The surface covered by this 72-residue minibinder ran from a group of aliphatic side chains, across strands bearing aromatic and basic residues, to a loop rich in glycine and proline. It belonged to a polymerase beta nucleotidyltransferase domain-containing protein from the TACK group.

Target sequence: MGGLVELARSACEELVRRLGDRVAAVALFGSVARGEHSERSDFDFLVVVRDFRDRDRRFKIYDALYSVLRRDITLIDVDEDSIFREDLVVTPLLLNIAWDGIVLYDPSGRLTRLFERIRRAVQGRLQRYRTRDGKYGWKPVKGDLGPIEVDTELDT

Starting binder: MLSEEAKKAVEEAKEEIKKYKNSGDPFAEGLNGVYVSKETDKVMPWFFVSGSDTDEDSIEEDDDYYIVYFKF

Here is the predicted structure of the unmutated complex.
């Protein structure tokens, strides 16, 4: 039952072994993280990087994960400064990642705290639903028109 | 049925989302629409419809919202 998550942990360990300090944090998300996967499900990863400007960055991250998983991977790779910022927009994708995500590597604790802050920011304001194409979306509870903003403490 | 003011706001939101998706921000993936409050007749900022690409623009109703899907 948790075998795919443990495989994802092993892939994360290999990624960190290969890339070292360039990996700031890693989370697994999507259907595997939710326990809702099918045979055709990707492994979905968020990888936060630091000082990693190589043109082949995405390929290096993908290759490390694939070397363990040997399955399709949906990869979101972002710079540390892009995600840990005070003006971060909480989109439905980011919210799904924060809501479902299993943090696999986070030595600074910043990703874990970001996910917790996103969850708190939306609680009582949004409700989850299945979209018409079978994915998860979020819709406002009655009368709430304001933007979803994340507390900036995590960015310092 | 959207008002003419709401239709204008929806078109403006569509263009803003298109620019956001074209910026290369990975978190913009799956942004395919907006909500319009029936109570206020306004596009609800930051409450984006998520899902796969659609073949054409369309509108659905919920109790409190119009759900506007965009083709990009």
């Amino acid at each position: 039952m948790g075998g795919l998550v443990e495989l994802a942990r092993s892939a994360c360990e290999e990624l960190v072994r290969r890339l070292g300090d360039r990996v700031a944090a890693v989370a697994l998300f999507g259907s595997v993280a939710r326990g809702e996967h099918s045979e055709r499900s990707d492994f979905d990863f968020l990888v936060v990087v630091r000082d990693f400007r190589d043109r082949d960055r995405r390929f290096k991250i993908y290759d490390a994960l694939y070397s363990v998983l040997r399955r399709d991977i949906t990869l979101i790779d972002v710079d540390e400064d892009s995600i840990f910022r005070e003006d971060l927009v909480v989109t439905p994708l980011l919210l799904n990642i924060a809501w479902d995500g299993i943090v696999l590597y986070d030595p600074s604790g910043r990703l874990t705290r970001l996910f917790e802050r996103i969850r708190r920011a939306v609680q009582g304001r949004l409700q989850r639903y299945r979209t018409r194409d079978g994915k998860y979306g979020w819709k406002p509870v009655k009368g709430d028109l304001g933007p979803i903003e994340v507390d900036t403490e995590l960015d310092t | 049925m959207l008002s003419e003011e709401a239709k204008k706001a929806v078109e403006e939101a569509k263009e803003e989302i298109k620019k956001y998706k074209n910026s290369g921000d990975p978190f913009a993936e799956g942004l395919n629409g907006v909500y319009v409050s029936k109570e206020t007749d306004k596009v609800m900022p930051w409450f984006f419809v998520s899902g796969s690409d659609t073949d054409e623009d369309s509108i659905e109703e919920d109790d409190d919202y119009y759900i506007v899907y965009f083709k990009f």

All structures and effects on binding were computed, and none was measured. Each variant was made from the best design so far, called the parent. Mutated positions belong to the binder, and the residues they touched belong to the target.

The first variant changed D to T at position 25, F to S at 27 and E to M at 29. The aspartate and glutamate had grazed R85 and L93, respectively; the phenylalanine lay against L46, V78, I83, L94 and I97, its backbone hydrogen-bonded to T91. The combination was predicted to be strongly affinity-reducing. No reliable binding mode emerged, plausibly because serine could not cover that hydrophobic patch.

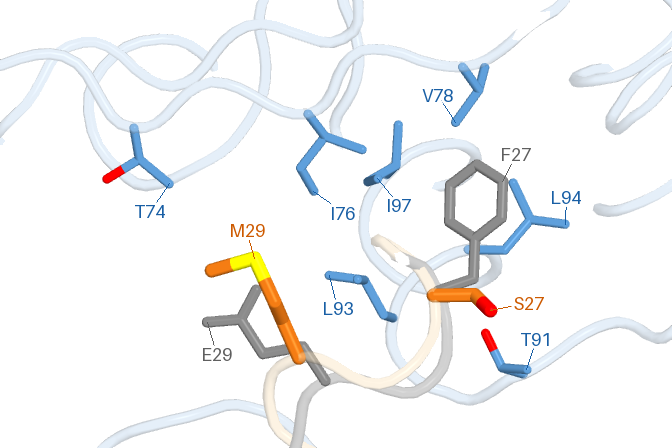
F to S at 27 and E to M at 29 near T91, L93 and L94, with old side chains gray, new ones orange and target residues blue. These views use one predicted model apiece and draw its polar contacts as dashes; the text counts only contacts that most of the models share.

G to T at position 51 altered a loop residue that brushed D133. Its computed effect on binding was neutral, and the parent was kept. Threonine only skimmed D133 and K135, while the binder's S50 lost its packing against P92.

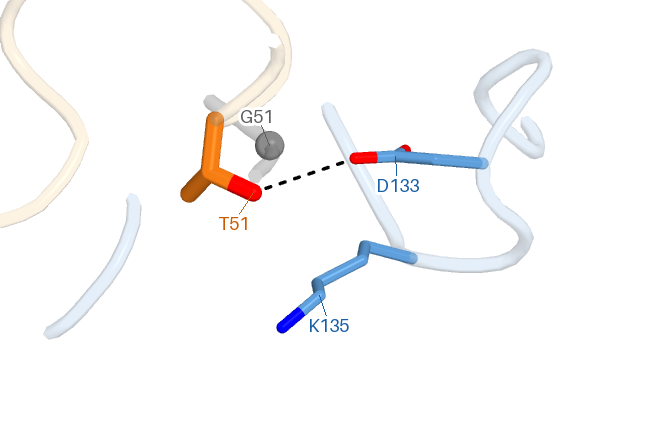
G to T at 51, beside target D133 and K135.

F to H at position 27, E to Y at 29 and F to R at 47 were built into the parent together. These loop residues had met the aliphatic patch, the edge of L93, and L126, P140 and I148, respectively. The variant was predicted to be much the weaker binder and could not be placed with confidence. Putting polar groups on two nonpolar surfaces was a likely cause.

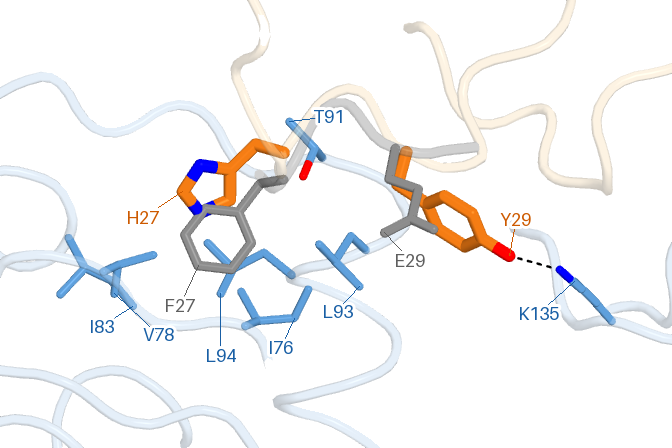
F to H at 27 and E to Y at 29, near target V78, I83 and L93.

Y to F at position 65 removed the hydroxyl from a strand residue resting on P140. This variant was modelled to bind more tightly and became the parent. The ring now also reached V141 and K142, and the binder's P45 gained G146, although its F48 and S50 loosened from P92. A broader fit along the target loop may have been responsible.

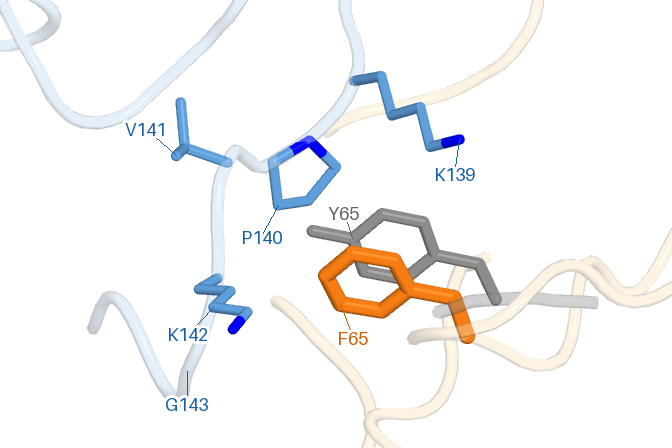
Y to F at 65, with target P140, V141 and K142.

Next came P to I at position 26, E to Y at 39 and P to I at 45, all in loops. The first proline had covered I76 and V78, the glutamate had brushed G143, and the second proline had lain along L145, G146 and P147. The variant showed greatly reduced predicted binding. Positions 26 and 39 kept their partners, but position 45 moved to L126 and P140 as the binder shifted. Losing two prolines may have changed the shape of the loops.

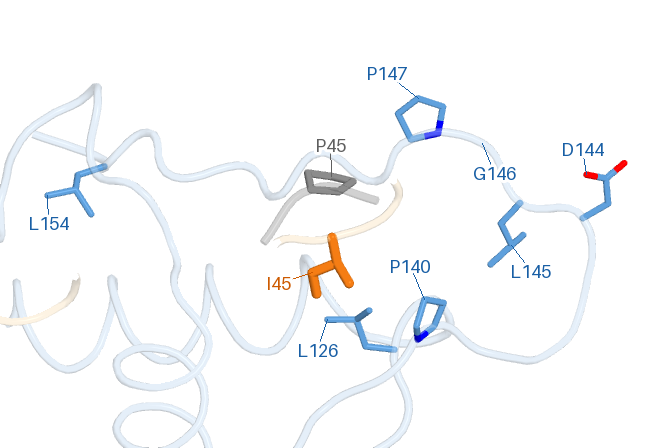
P to I at 45, among target L126, P140, L145 and P147.

The binder was then modified by Y to F at position 35, E to K at 39 and M to Y at 44. The strand tyrosine had hydrogen-bonded to Y129 and touched K139 and P140, the glutamate had grazed G143, and the methionine had spanned P140 and G143 to L145. Predicted affinity held steady, and the parent stayed. The new phenylalanine met Y129, W138, K139 and P140, and the new tyrosine met P140 and I148, so ring packing perhaps offset the lost hydrogen bond.

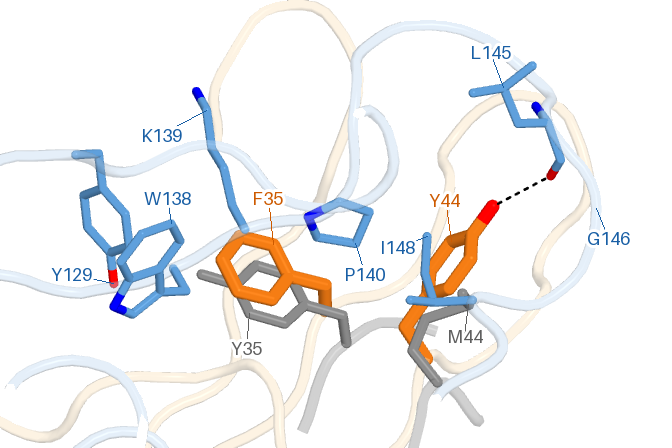
M to Y at 44 and Y to F at 35, near target Y129, P140 and I148.

F to P at position 48 replaced a loop residue in faint contact with P92, Y129 and W138. The mutation was affinity-neutral in the model and was not retained. Proline settled against P92, suggesting that this site needed no aromatic ring.

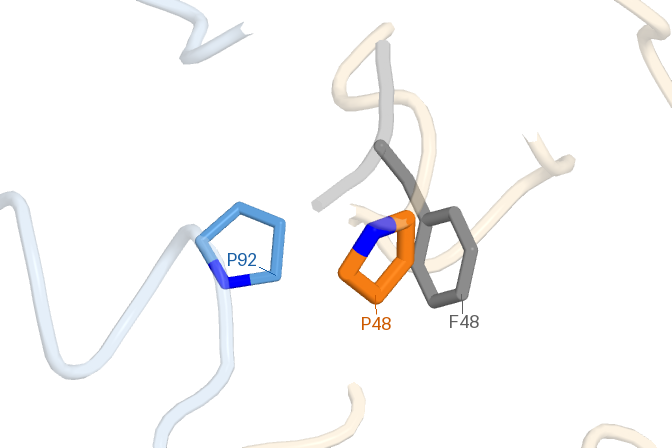
F to P at 48, beside target P92.

P to G at position 45 removed the ring lying along L145, G146 and P147. The predicted effect was neutral, leaving the parent in place. Glycine made no lasting contact and the binder shifted, so neither the loss of this proline nor movement as such seemed sufficient to explain the earlier triple mutant's decline.

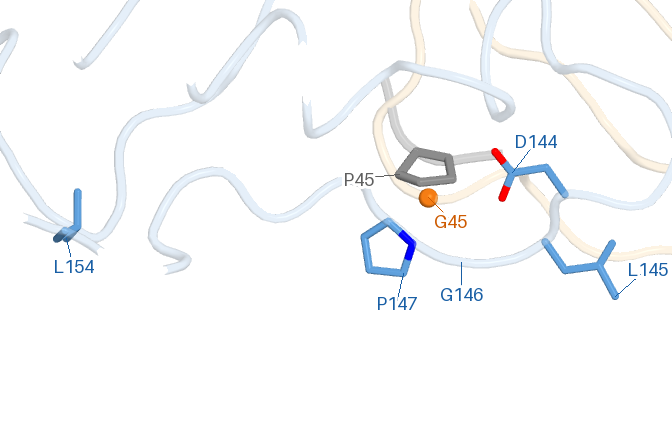
P to G at 45, with target L145, G146 and P147.

F to V at position 27 was made alone, at the residue surrounded by L46, I76, V78, I83, L94 and I97. Against the parent, it was by far the weaker predicted binder, with no dependable placement. Hydrophobicity alone was evidently insufficient: a short, branched side chain probably could not reach across the patch as the phenyl ring had.

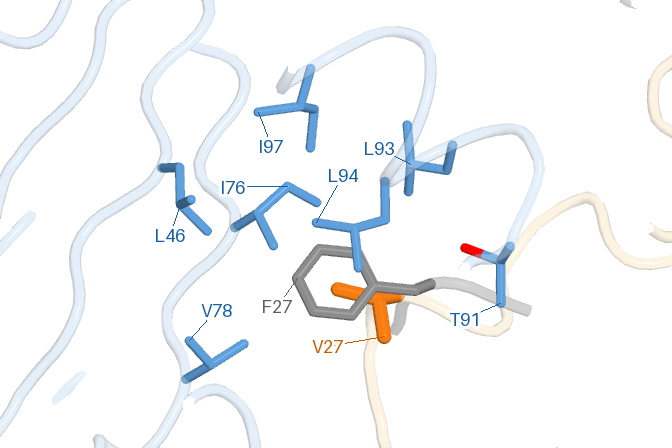
F to V at 27, among target L46, V78, L94 and I97.

M to S at position 44 shortened the side chain spanning P140, G143, D144 and L145. The variant was expected to bind much like the parent and was set aside. Serine kept only L145, which the binder's F65 now touched too; the methionine's wide reach apparently counted for little.

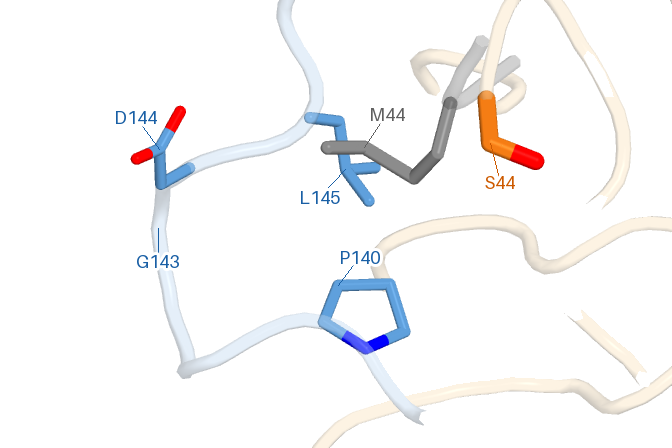
M to S at 44, near target P140, D144 and L145.

Another variant combined L to A at position 31, F to G at 47 and S to Y at 50. The leucine had rested on T91 and P92, the phenylalanine now only grazed W138, and the serine skirted P92, Y129, T131 and Y136. Computed binding was essentially unchanged, as was the parent. The smaller residues lost most or all contact, while tyrosine engaged P92, L93 and K135, possibly in compensation.

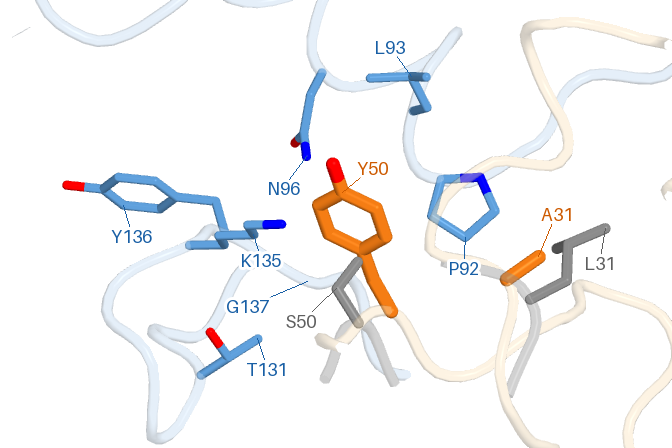
S to Y at 50 and L to A at 31, with target P92, L93 and K135.

P to L at position 26, F to D at 47 and G to N at 51 replaced the proline on I76 and V78 and two residues lightly touching W138 and D133. Predicted affinity fell. Leucine held only I76, and the other two found no steady partner. Disturbing the loop beside the binder's F27 or adding charge near a nonpolar surface could each have contributed.

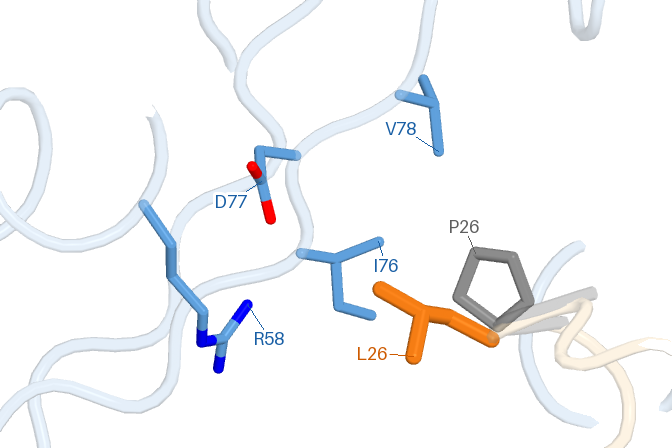
P to L at 26, beside target I76 and V78.

T to I at position 40 changed a loop residue at the fringe of D144. It was computed to be affinity-neutral and was not carried forward. Isoleucine lay against L145, the binder's W46 gained P147 and I148, and its D64 paired with K142. The contacts did not explain why these additions brought no benefit.

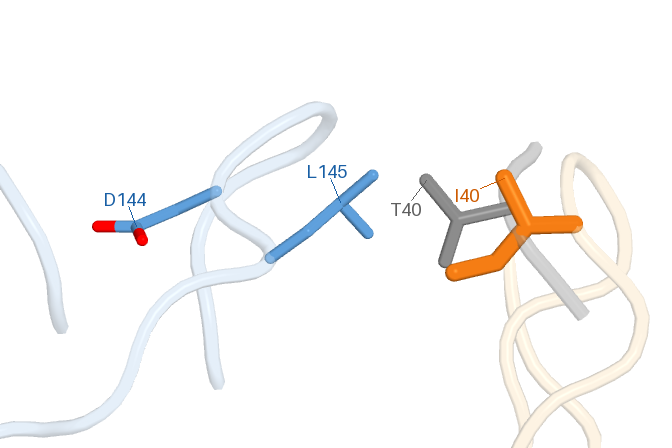
T to I at 40, near target D144 and L145.

D to E at position 62 lengthened a loop side chain that formed a salt bridge with K139. The modelled effect on binding was detrimental. Glutamate scarcely met the lysine, and the binder shifted, its D63 pairing with K142 and its D64 bonding to the G143 backbone. Since charge was conserved, the placement of the carboxylate probably mattered.

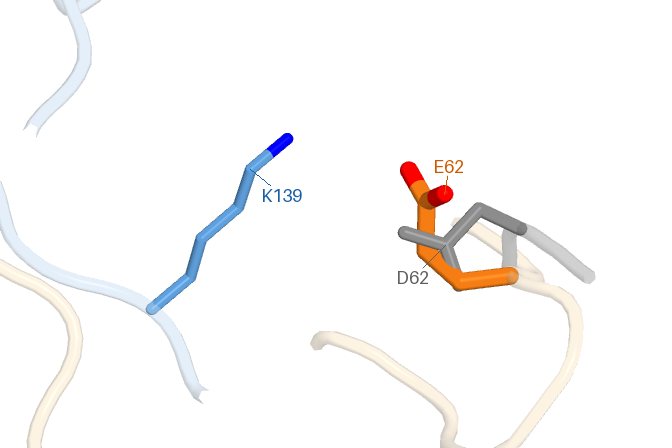
D to E at 62, with target K139.

Y to W at position 20, M to V at 44 and F to W at 65 were introduced together. The helical tyrosine had covered V89 and T91, the methionine P140 and G143 to L145, and the phenylalanine P140 to K142. This was predicted to be the stronger binder, and it became the parent. Tryptophan kept the same partners at 20 and hydrogen-bonded to the P140 backbone at 65, while valine made no steady contact. The binder's F47 also gained L95 and W138. The new bond and packing may both have helped, but no single mutation could be credited.

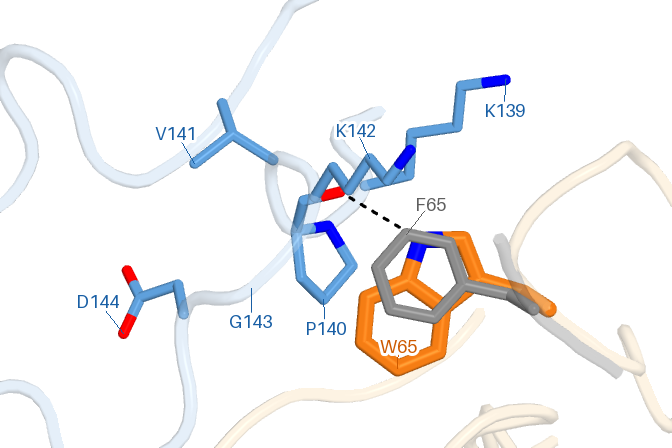
F to W at 65, among target K139, P140 and K142.

W to F at position 20, P to M at 26 and F to V at 27 altered the residues covering V89, T91 and the aliphatic patch. The variant was predicted to bind far more loosely, and no trustworthy complex emerged. Valine at 27 had done as much alone in an earlier parent, so little could be learned about its companions.

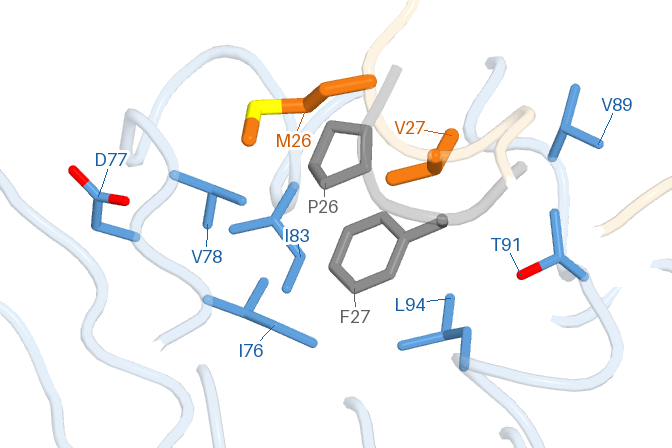
F to V at 27 and P to M at 26, near target I76, V78 and L94.

Y to W at position 35, W to Y at 46 and F to P at 48 followed. The tyrosine had bonded to the W138 backbone and touched K139 and P140; the tryptophan had bonded to the G146 backbone amid L126, P140, P147 and I148; the phenylalanine had brushed P92 and W138. The variant showed improved predicted binding and became the parent. Position 35 now lay against Y129, K139 and P140, position 46 kept only G146 and P147, and position 48 grazed P92. The binder's F27 gained I76 and its F47 gained V90, so better nonpolar packing overall may have outweighed the lost hydrogen bonds.

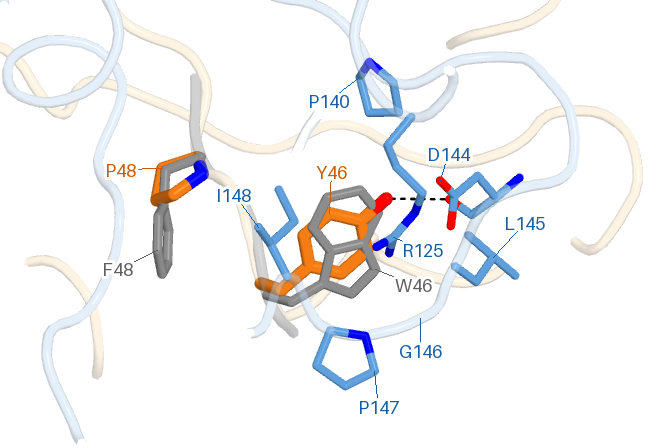
W to Y at 46 and F to P at 48, with target P140, G146 and P147.

W to Y at position 65 exchanged the ring that touched P140 and L145 and bonded to the P140 backbone. Modelled affinity held steady, and tryptophan was retained. Tyrosine preserved the hydrogen bond while meeting K139 and P140. It had earlier been inferior to phenylalanine here, so the value of its hydroxyl may have depended on the surrounding interface.

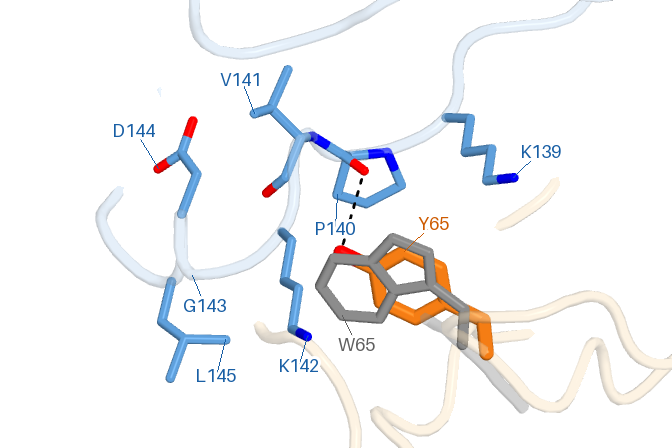
W to Y at 65, beside target K139, P140 and L145.

W to L at position 20 shrank the helix residue lying over V89 and T91. The mutation was predicted to be strongly affinity-reducing. Leucine reached only V89, and the binder's W65 lost its hydrogen bond to P140, suggesting that a broad ring at 20 helped to seat the binder as a whole.

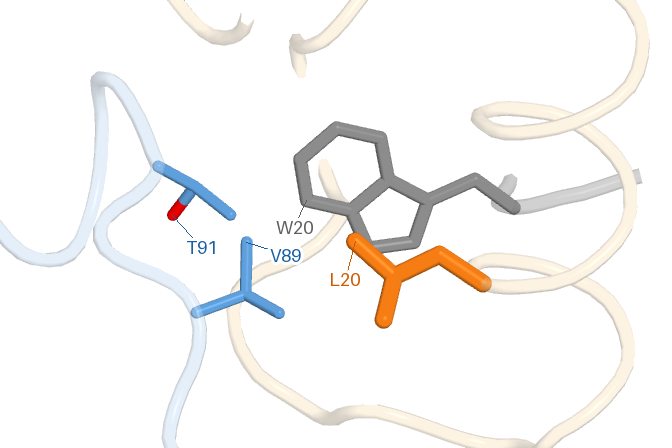
W to L at 20, with target V89 and T91.

The best design was therefore the last parent, with a confidently modelled interface and far better predicted binding than the start. Its net mutations were Y to W at positions 20, 35 and 65, M to V at 44, W to Y at 46 and F to P at 48.

Final binder: MLSEEAKKAVEEAKEEIKKWKNSGDPFAEGLNGVWVSKETDKVVPYFPVSGSDTDEDSIEEDDDWYIVYFKF

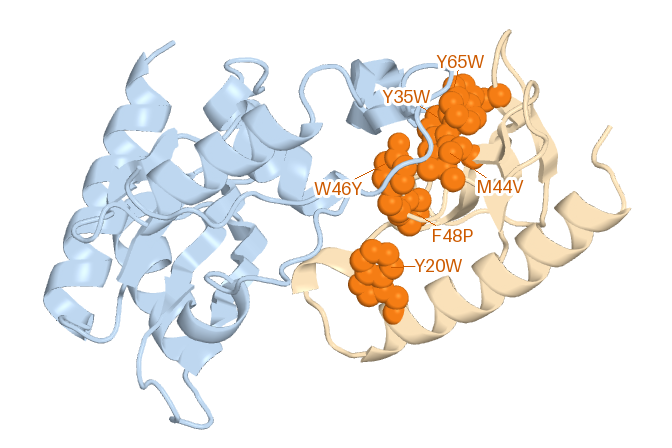
The final complex, with the target pale blue, the binder pale orange and side chains that differ from the start as orange spheres.

The predictions favored, above all, phenylalanine at binder position 27 in the target's aliphatic patch and a large aromatic ring at 20 over V89 and T91. Around target P140 they favored aromatic residues at 35 and 65, with some latitude in the ring, and opposite K139 they preferred aspartate to glutamate at 62. Every variant lacking proline at 26 fared worse, though that mutation was never isolated. The binder's F47 ended in broad hydrophobic contact, including L95, L126 and W138, but had been dispensable in one earlier combination. The polar links from binder S52 to target D133 and from binder E60 to target R132 went untested.

Binder positions 40, 44, 45, 48 and 51 each tolerated a single mutation, and extra contacts there did not by themselves raise predicted affinity. The changes to avoid were smaller or polar side chains at 27, an aliphatic replacement for the ring at 20, and a longer acid at 62.